User: A methionine sits in the middle of the site I'm looking at, on a SnoaL-like domain-containing protein from Sphingomonadaceae. How does my 69-residue minibinder meet it?

Target: MTDSRQIAGAFFDKLCSGDFMGGFESLAEDATWTIIGDTPLSKHFTRDRLLTEMIPMLSTFREPARMAVSEIIAEGDRAVVIASVEGVGPYGPYRQNPYCFILRTRDGRISEIVEYLDTVAVETALVGRKLVDAR

Starting binder: SIEEAIELARRNRLGYRIRRVEVDGKRLRVIFAYKYDKNGNPFIVGVFIFPEDSPDEPIYRFLSPRFLR

Co-folded model of the target and the binder:
């Protein structure tokens, strides 16, 4: 049985190389990917929706998203991956440093991912909204 | 069409991959166009999505001009 550290590491190696399609396809068939918050991207993605929604959004980046992993913490079938990403989104520079992913594994594949990120970066660089002072 | 999407990728010296998916009970065919960066890492620069039952016109189409030669 492959432990969750190795499974998480292999998956994020694909993402860090830029192979998001290969990474998403390696998930369990019934896997879910959740982005936290209340942005237009903050929802539950099935594996197929990652291909039809997330990949298209990533392809609109003006400079490709480049991810790096700094730490993997694993216990049992759970892993936490601490990472960073940088690129130029459709509406401006996009940066997450750091952010994290909490994963659950099942039968050698990732079955659940929750992505914890800075929603301000999402709203501005990826969605195209502006923050204004309440005054 | 699917053939036009493939020809567009080839004309721009892009790789492409085709995948079949199902979203909301609808079967789709997705064409991913990609290029390699200077370090040899792939990145997606275009996506075309066609209904499997009616592949003449895409329901989604994007090809990034910034990553083309």
């Amino acid at each position: 049985m492959t432990d969750s550290r190795q499974i998480a590491g292999a998956f994020f190696d694909k993402l860090c190389s830029g192979d998001f399609m290969g990474g998403f396809e390696s998930l369990a068939e019934d896997a879910t990917w959740t982005i936290i918050g209340d942005t237009p991207l903050s929802k539950h993605f099935t594996r197929d929706r990652l291909l039809t929604e997330m990949i298209p959004m990533l392809s609109t980046f003006r400079e490709p998203a480049r991810m790096a992993v700094s730490e993997i913490i694993a216990e049992g079938d759970r892993a936490v991956v601490i990472a960073s990403v940088e690129g130029v989104g459709p509406y401006g520079p996009y940066r997450q440093n750091p952010y994290c992913f909490i994963l659950r594994t099942r039968d050698g594949r990732i079955s659940e991912i929750v992505e914890y990120l800075d929603t301000v970066a999402v709203e501005t660089a990826l969605v195209g909204r502006k923050l204004v002072d309440a005054r | 069409s699917i053939e036009e999407a493939i020809e567009l990728a080839r004309r721009n010296r892009l790789g492409y991959r085709i995948r079949r998916v199902e979203v909301d009970g609808k079967r789709l065919r997705v064409i991913f166009a990609y290029k390699y960066d200077k370090n040899g890492n792939p990145f997606i620069v275009g996506v075309f999505i066609f209904p499997e039952d009616s592949p003449d016109e895409p329901i989604y189409r994007f090809l990034s001009p910034r990553f083309l030669r």

Advisor: The binder lays a four-stranded sheet across the target's helices and loops. Its Arg17 and Phe32 rest on that methionine, Met21, while its Ile44, Val47 and Ile49 follow the target helix running through Thr52 and Ser59. Binder Arg19, Asp24 and Asp37 form salt bridges with target Glu25, Arg49 and Arg66, respectively. All structures and effects here come from computation, not experiment. Each variant is compared with the parent, meaning the best design so far.

User: Hypothetically, would R17H/V45T make binding worse or better?

Advisor: Neither, by prediction. On the binder's first strand, His17 lies against target Met21 as the arginine does, and on the third, Thr45 only grazes target Ser59, like the valine. The parent stays.

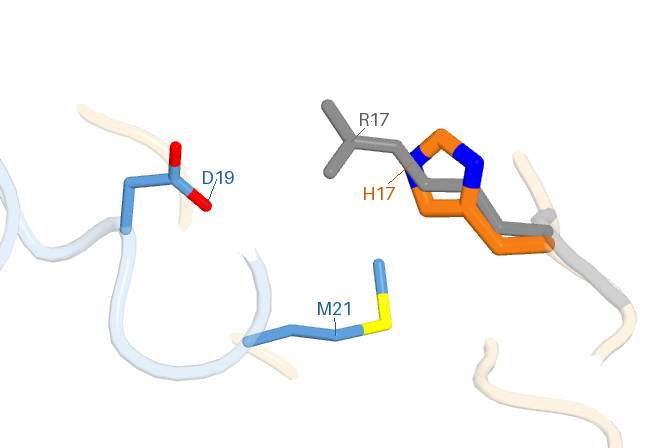
R17H near target Asp19 and Met21, with the old side chain gray, the new one orange and target residues blue. Only one of the repeated predictions is pictured each time, with dashes for its possible hydrogen bonds; a bond that most other predictions lack is treated as absent in the text.

User: With N41D/F67Y, is binding tightened or loosened?

Advisor: Loosened, by the look of the prediction. In the parent, third-strand Asn41 touches target Ser17, and loop residue Phe67 has no lasting contact. The variant cannot be placed reliably on the target, so contacts can't explain the loss.

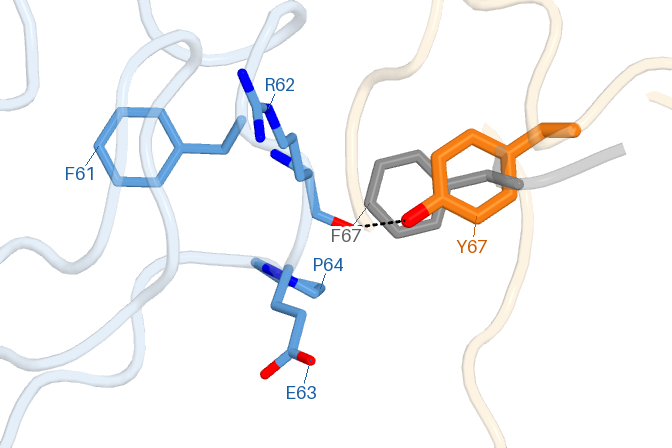
F67Y near target Phe61, Arg62, Glu63 and Pro64.

User: I only have budget for variants that improve binding. Does N41F/P42Q/F62Y qualify?

Advisor: It qualifies; predicted binding goes up, and this becomes the parent. Where Asn41 meets only target Ser17, Phe41 also covers Gly18, Pro64 and Arg66. Binder Gln42 keeps the proline's contact with target Asp19, adds Gly18 and forms a backbone-to-backbone hydrogen bond with Ser17. On the fourth strand, Tyr62 trades contact with target Thr60 for a hydrogen bond to the Ser59 backbone. A broad ring and a backbone NH, which proline lacks, plausibly suit these target loops, though no substitution is tested alone.

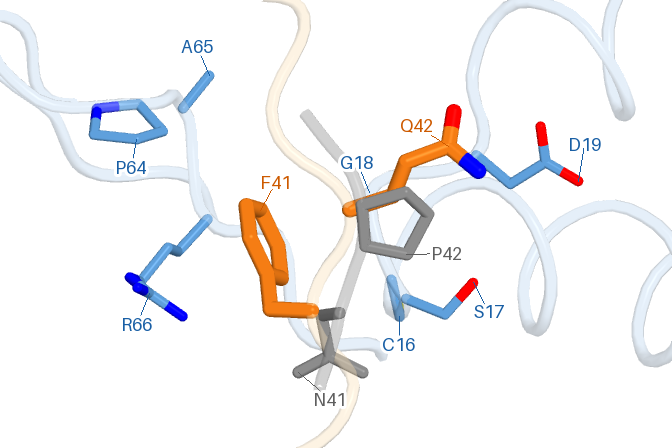
N41F/P42Q among target Ser17, Gly18, Asp19, Pro64 and Arg66.

User: Is R19W/E22N/V23A an improvement or a regression over the parent?

Advisor: A predicted regression, so it is dropped. All three sit on the first strand. Trp19 spreads over target Met21, Glu25 and Leu51 but gives up the salt bridge. Asn22 keeps the backbone hydrogen bond to target Asp48, while Ala23 loses nearly all the valine's contact with target Asp48, Arg49 and Thr52. The added aromatic surface apparently fails to repay those losses.

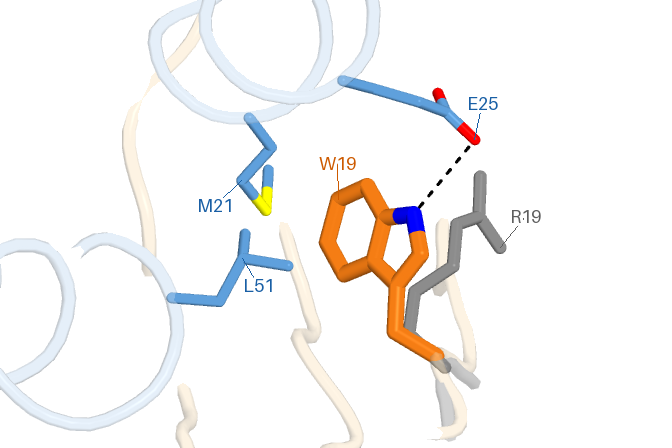
R19W beside target Met21, Glu25 and Leu51.

User: Which direction does affinity move with E22D/I49Y?

Advisor: Downward, as modelled, so the parent stands. Asp22 preserves the backbone bond to target Asp48. Third-strand Ile49 rests on target Thr52; Tyr49 does too, adding a hydrogen bond to its backbone and reaching Pro56. These extra contacts leave the decline unexplained.

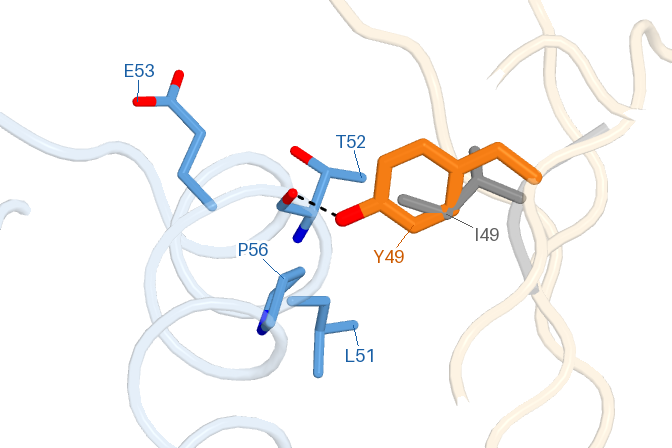
I49Y beside target Leu51, Thr52, Glu53 and Pro56.

User: Does V30T/I49Q still hold onto the target as well as before?

Advisor: No, it is expected to hold less well, and isn't kept. On the second strand, Thr30 loses the valine's faint contact with target Leu51 and Thr52. Gln49 replaces packing against Thr52 with a hydrogen bond to its backbone, and binder Tyr62 loses its bond to target Ser59. Polar groups must shed water to bind, which may make them a poor exchange here.

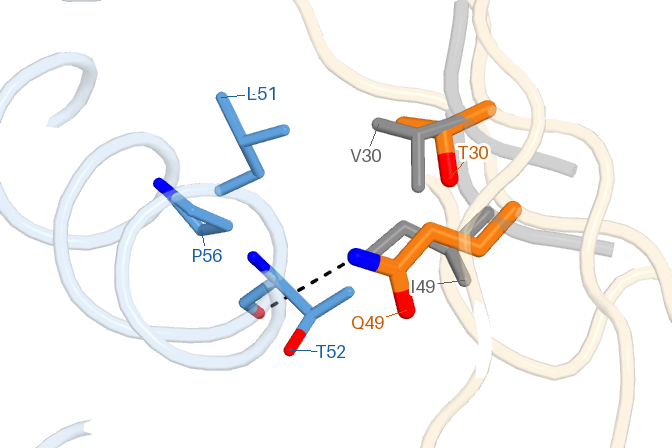
V30T/I49Q near target Leu51, Thr52 and Pro56.

User: Would A33L/F43V make the binder worse or better?

Advisor: Better, in the prediction, and both carry forward. Second-strand position 33 has no stable target contact as alanine or leucine, and third-strand Val43 meets target Pro64 as the phenylalanine does. Elsewhere, binder Tyr34 gains target Met21, while Tyr62 regains target Thr60 and loses its Ser59 hydrogen bond. The sheet may settle differently, but the contacts offer no clear cause.

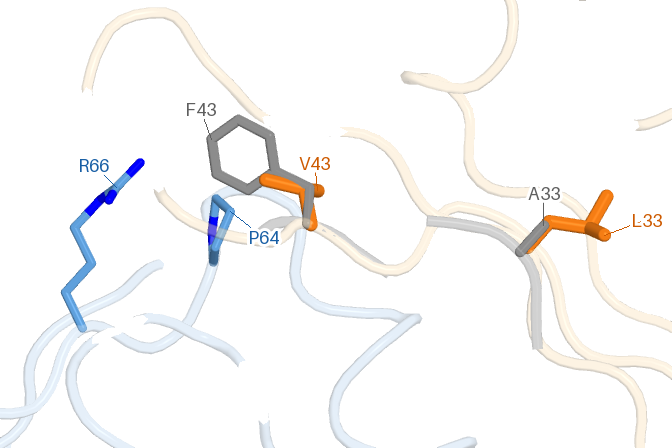
A33L/F43V with target Pro64 and Arg66.

User: Does R19H/D24S tighten binding or loosen it?

Advisor: It loosens it, going by the model, so the parent remains. His19 hydrogen-bonds to target Glu25 and touches Leu51, but lacks the arginine's salt bridge. In a binder loop, Ser24 loses the aspartate's bridge to target Arg49. Since binder Arg17 takes over pairing with Glu25, the Arg49 loss may matter more.

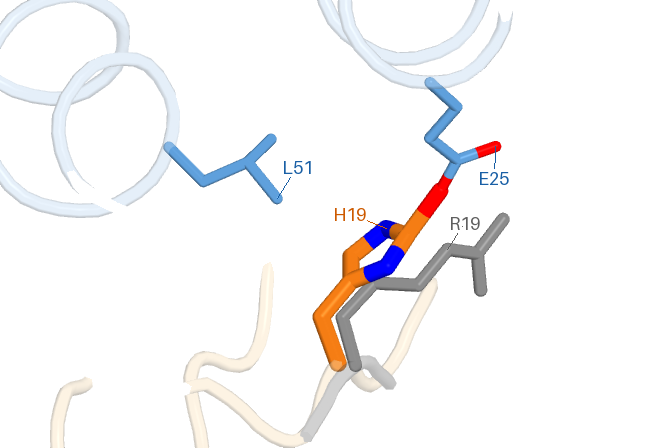
R19H beside target Glu25 and Leu51.

User: Does R19S/R66L earn a place in my budget?

Advisor: It does; computed binding rises, making this the parent. Ser19 hydrogen-bonds to target Glu25, and binder Arg17 again takes over the salt bridge. The binder's loop residue Arg66 pairs with target Glu63; as leucine it lies against target Arg62 and Pro64, while binder Arg69 picks up Glu63. Binder Ser64 also gains a bond to the target's Ser59 backbone. The benefit may come from adding packing while both acids keep a partner.

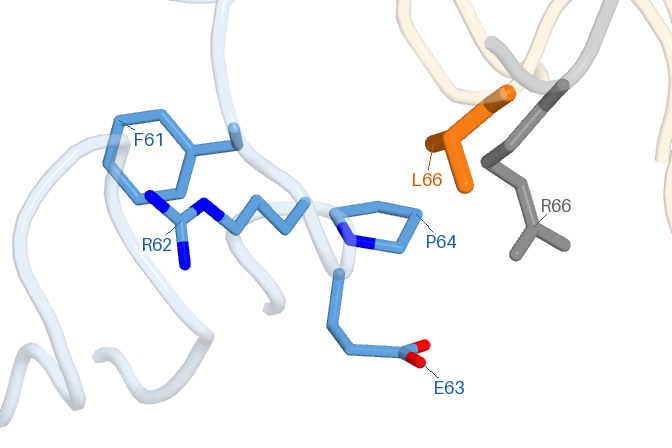
R66L beside target Phe61, Arg62, Glu63 and Pro64.

User: In terms of binding, is S19N/I44R an improvement or a regression?

Advisor: A large predicted regression, and it is discarded. The parent's Ser19 bonds to target Glu25, and its Ile44 nestles against target Ile55 and Ser59. The variant has no trustworthy bound arrangement. Forcing a long, charged side chain into the isoleucine's place is a plausible cause, but Asn19 could contribute.

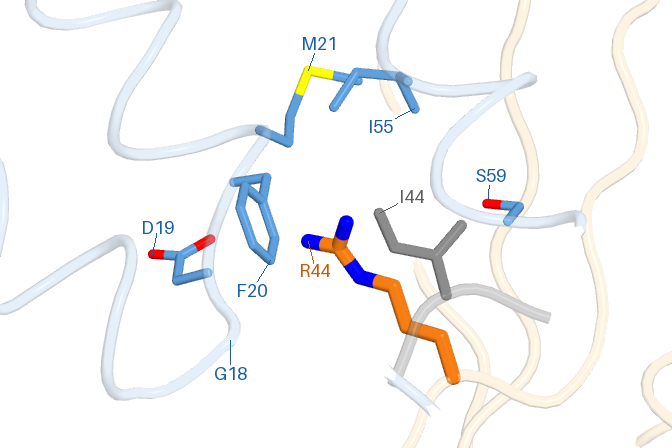
I44R near target Phe20, Met21, Ile55 and Ser59.

User: Which way does affinity go with R10K?

Advisor: Nowhere; predicted affinity stays put, as does the parent. Position 10 lies in the binder's first helix, where neither positive side chain makes a lasting target contact.

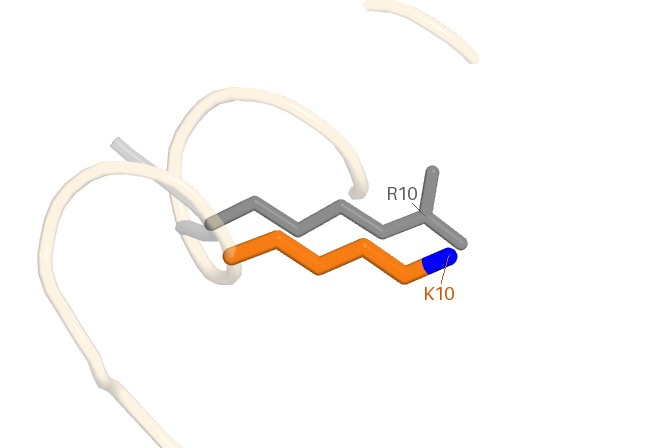
R10K, with no target residue close enough to draw.

User: Does Q42N hold on as well as the parent?

Advisor: Yes, about as well in the model, so Gln42 stays. Asn42 drops the contact with target Asp19 but keeps Gly18 and the backbone bond to Ser17. That suggests the main chain matters more here than side-chain length.

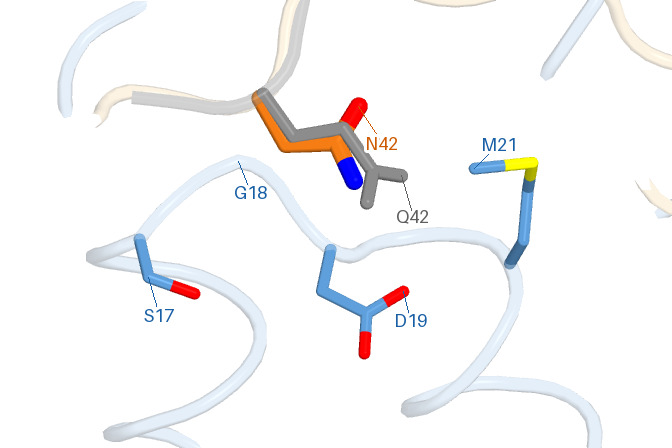
Q42N beside target Ser17, Gly18, Asp19 and Met21.

User: Hypothetically, is binding worse or better with V23M/F41I?

Advisor: Far worse, by prediction, and neither is kept. Ile41 retains target Pro64 and Arg66 but loses the ring's contacts with Cys16, Ser17 and Gly18. Met23 touches target Arg47, Asp48 and Leu51, where valine touches Asp48 and Arg49. The whole binder shifts, and its Glu22 loses the bond to target Asp48 and approaches the like-charged Glu29. Either the lost ring or the longer side chain at 23 could unseat it.

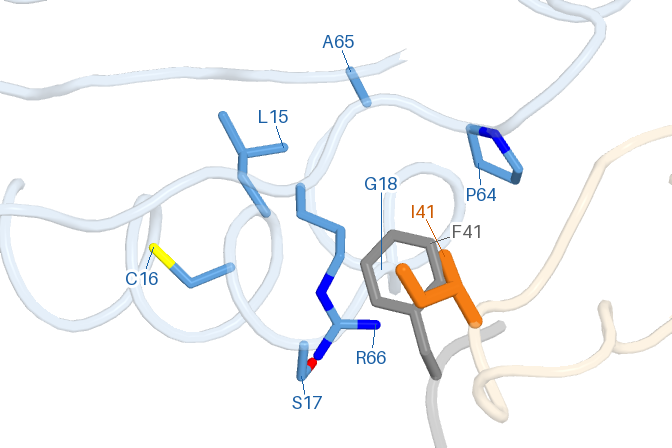
F41I among target Cys16, Ser17, Gly18, Pro64 and Arg66.

User: With F32Y/I49A, is binding tightened or loosened?

Advisor: Loosened, as computed, leaving the parent in place. Second-strand Tyr32 keeps the phenylalanine's contacts with target Met21, Leu51 and Ile55 and adds a hydrogen bond to the Leu51 backbone. Ala49 no longer reaches target Thr52. Lost packing or the cost of burying a hydroxyl could be responsible.

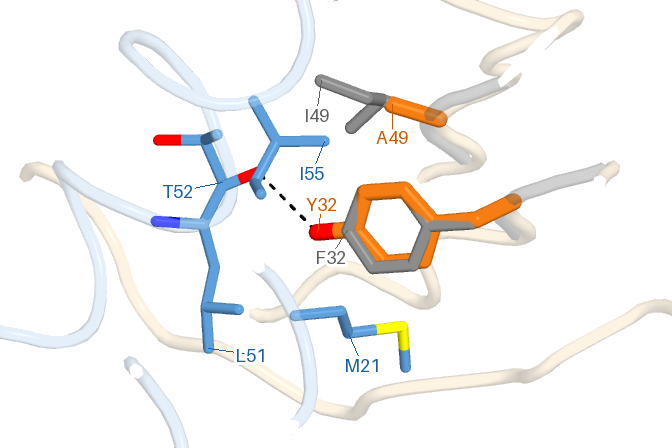
F32Y/I49A near target Met21, Leu51, Thr52 and Ile55.

User: On the same budget, does F32L qualify?

Advisor: It qualifies; predicted binding goes up, and it becomes the parent. Leu32 keeps target Met21 while giving up Leu51 and Ile55. Around it, binder Ser19 and Val30 gain Met21 as Tyr34 leaves it, and Val47 replaces Ile44 against target Ile55. This lone substitution earns the credit, perhaps because a smaller hydrophobic side chain lets its neighbours close around the methionine.

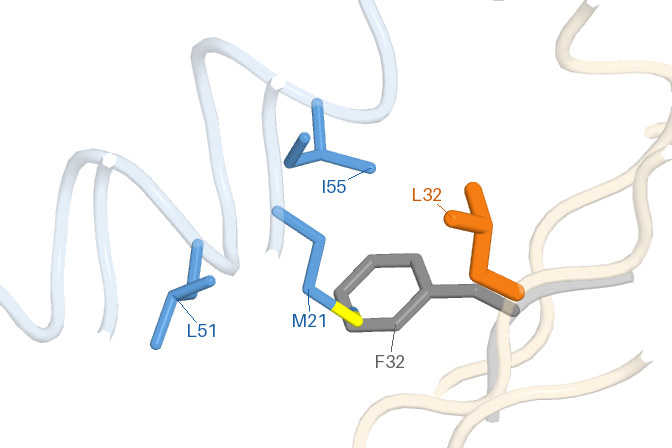
F32L beside target Met21, Leu51 and Ile55.

User: Is E22N/Y36K an improvement or a regression?

Advisor: Neither; it is predicted to perform on par, and isn't adopted. Asn22 retains the backbone bond to target Asp48, and second-strand position 36 has no settled contact either way. Binder Ser64, Leu66 and Arg69 lose contacts with target Ser59, Pro64 and Arg62, respectively, at no evident cost.

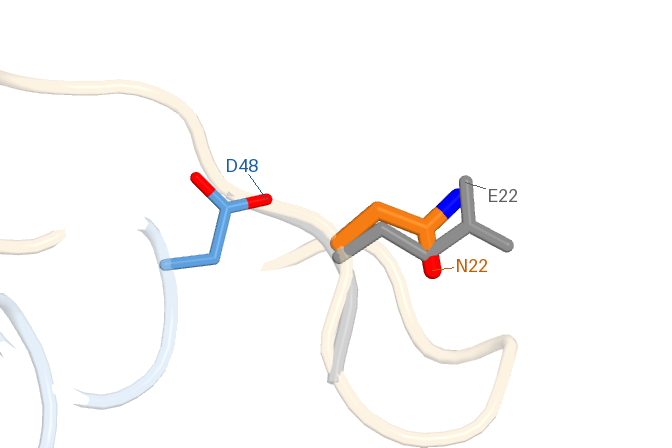
E22N beside target Asp48.

User: Where does affinity move with E22N/R27K?

Advisor: It stays about level in the model, so the parent is unchanged. The bond to target Asp48 again survives, as suits a main-chain interaction. Neither arginine nor lysine at second-strand position 27 engages the target steadily, and binder Arg69 loses its bond to the target's Arg62 backbone.

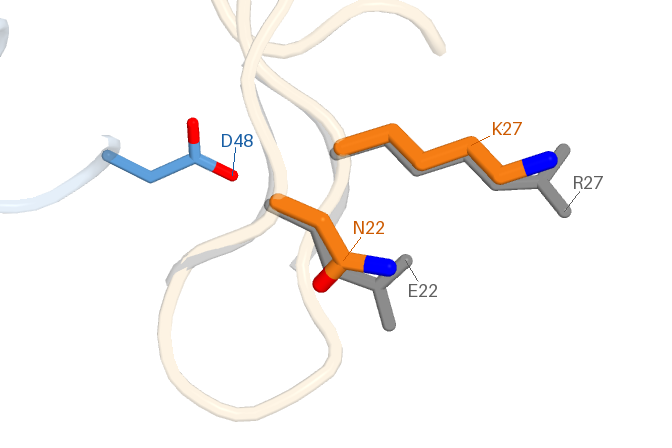
E22N/R27K with target Asp48.

User: Which design is best overall?

Advisor: The one carrying R19S/F32L/A33L/N41F/P42Q/F43V/F62Y/R66L. It is predicted to bind far better than the start, with a confidently modelled interface.

Final binder: SIEEAIELARRNRLGYRISRVEVDGKRLRVILLYKYDKNGFQVIVGVFIFPEDSPDEPIYRYLSPLFLR

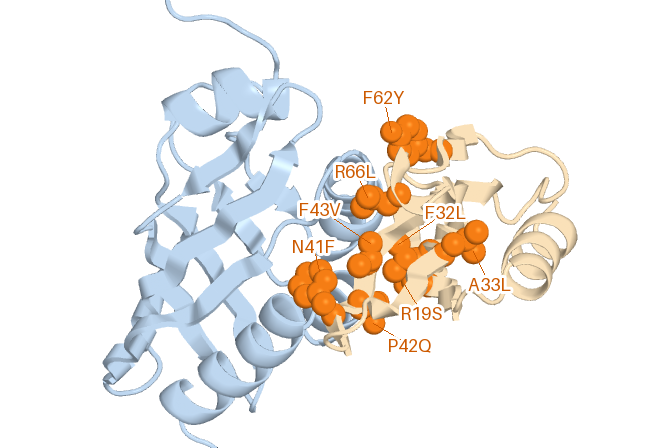
The final complex, with the target pale blue, the binder pale orange and side chains that differ from the start as orange spheres.

User: What does this target want from a binder?

Advisor: The predictions favor a well-fitted hydrophobic centre. Binder Leu32 on target Met21 has the most direct support, accompanied by binder Val30 and by Ile44, Val47 and Ile49 along the target helix. At the target's loops, they favor an aromatic ring at binder position 41, a backbone able to hydrogen-bond at 42, and aliphatic side chains at 43 and 66 against target Pro64, although these arrive in combined substitutions.

Around that centre, the best design pairs its Arg17 with target Asp19 and Glu25, Asp24 with target Arg49, Asp37 with target Arg66, and Arg69 with target Glu63. Its small Ser19 bonds to target Glu25, while Val23 and the backbone at 22 hold target Asp48.

The predictions caution against charge at binder positions 41 and 44, losing the ring at 41 or the acid at 24, and replacing Val23 or Ile49, though none of these is tested alone. Extra bulk or another hydrogen bond is no guarantee of better predicted binding; fit appears to count for more.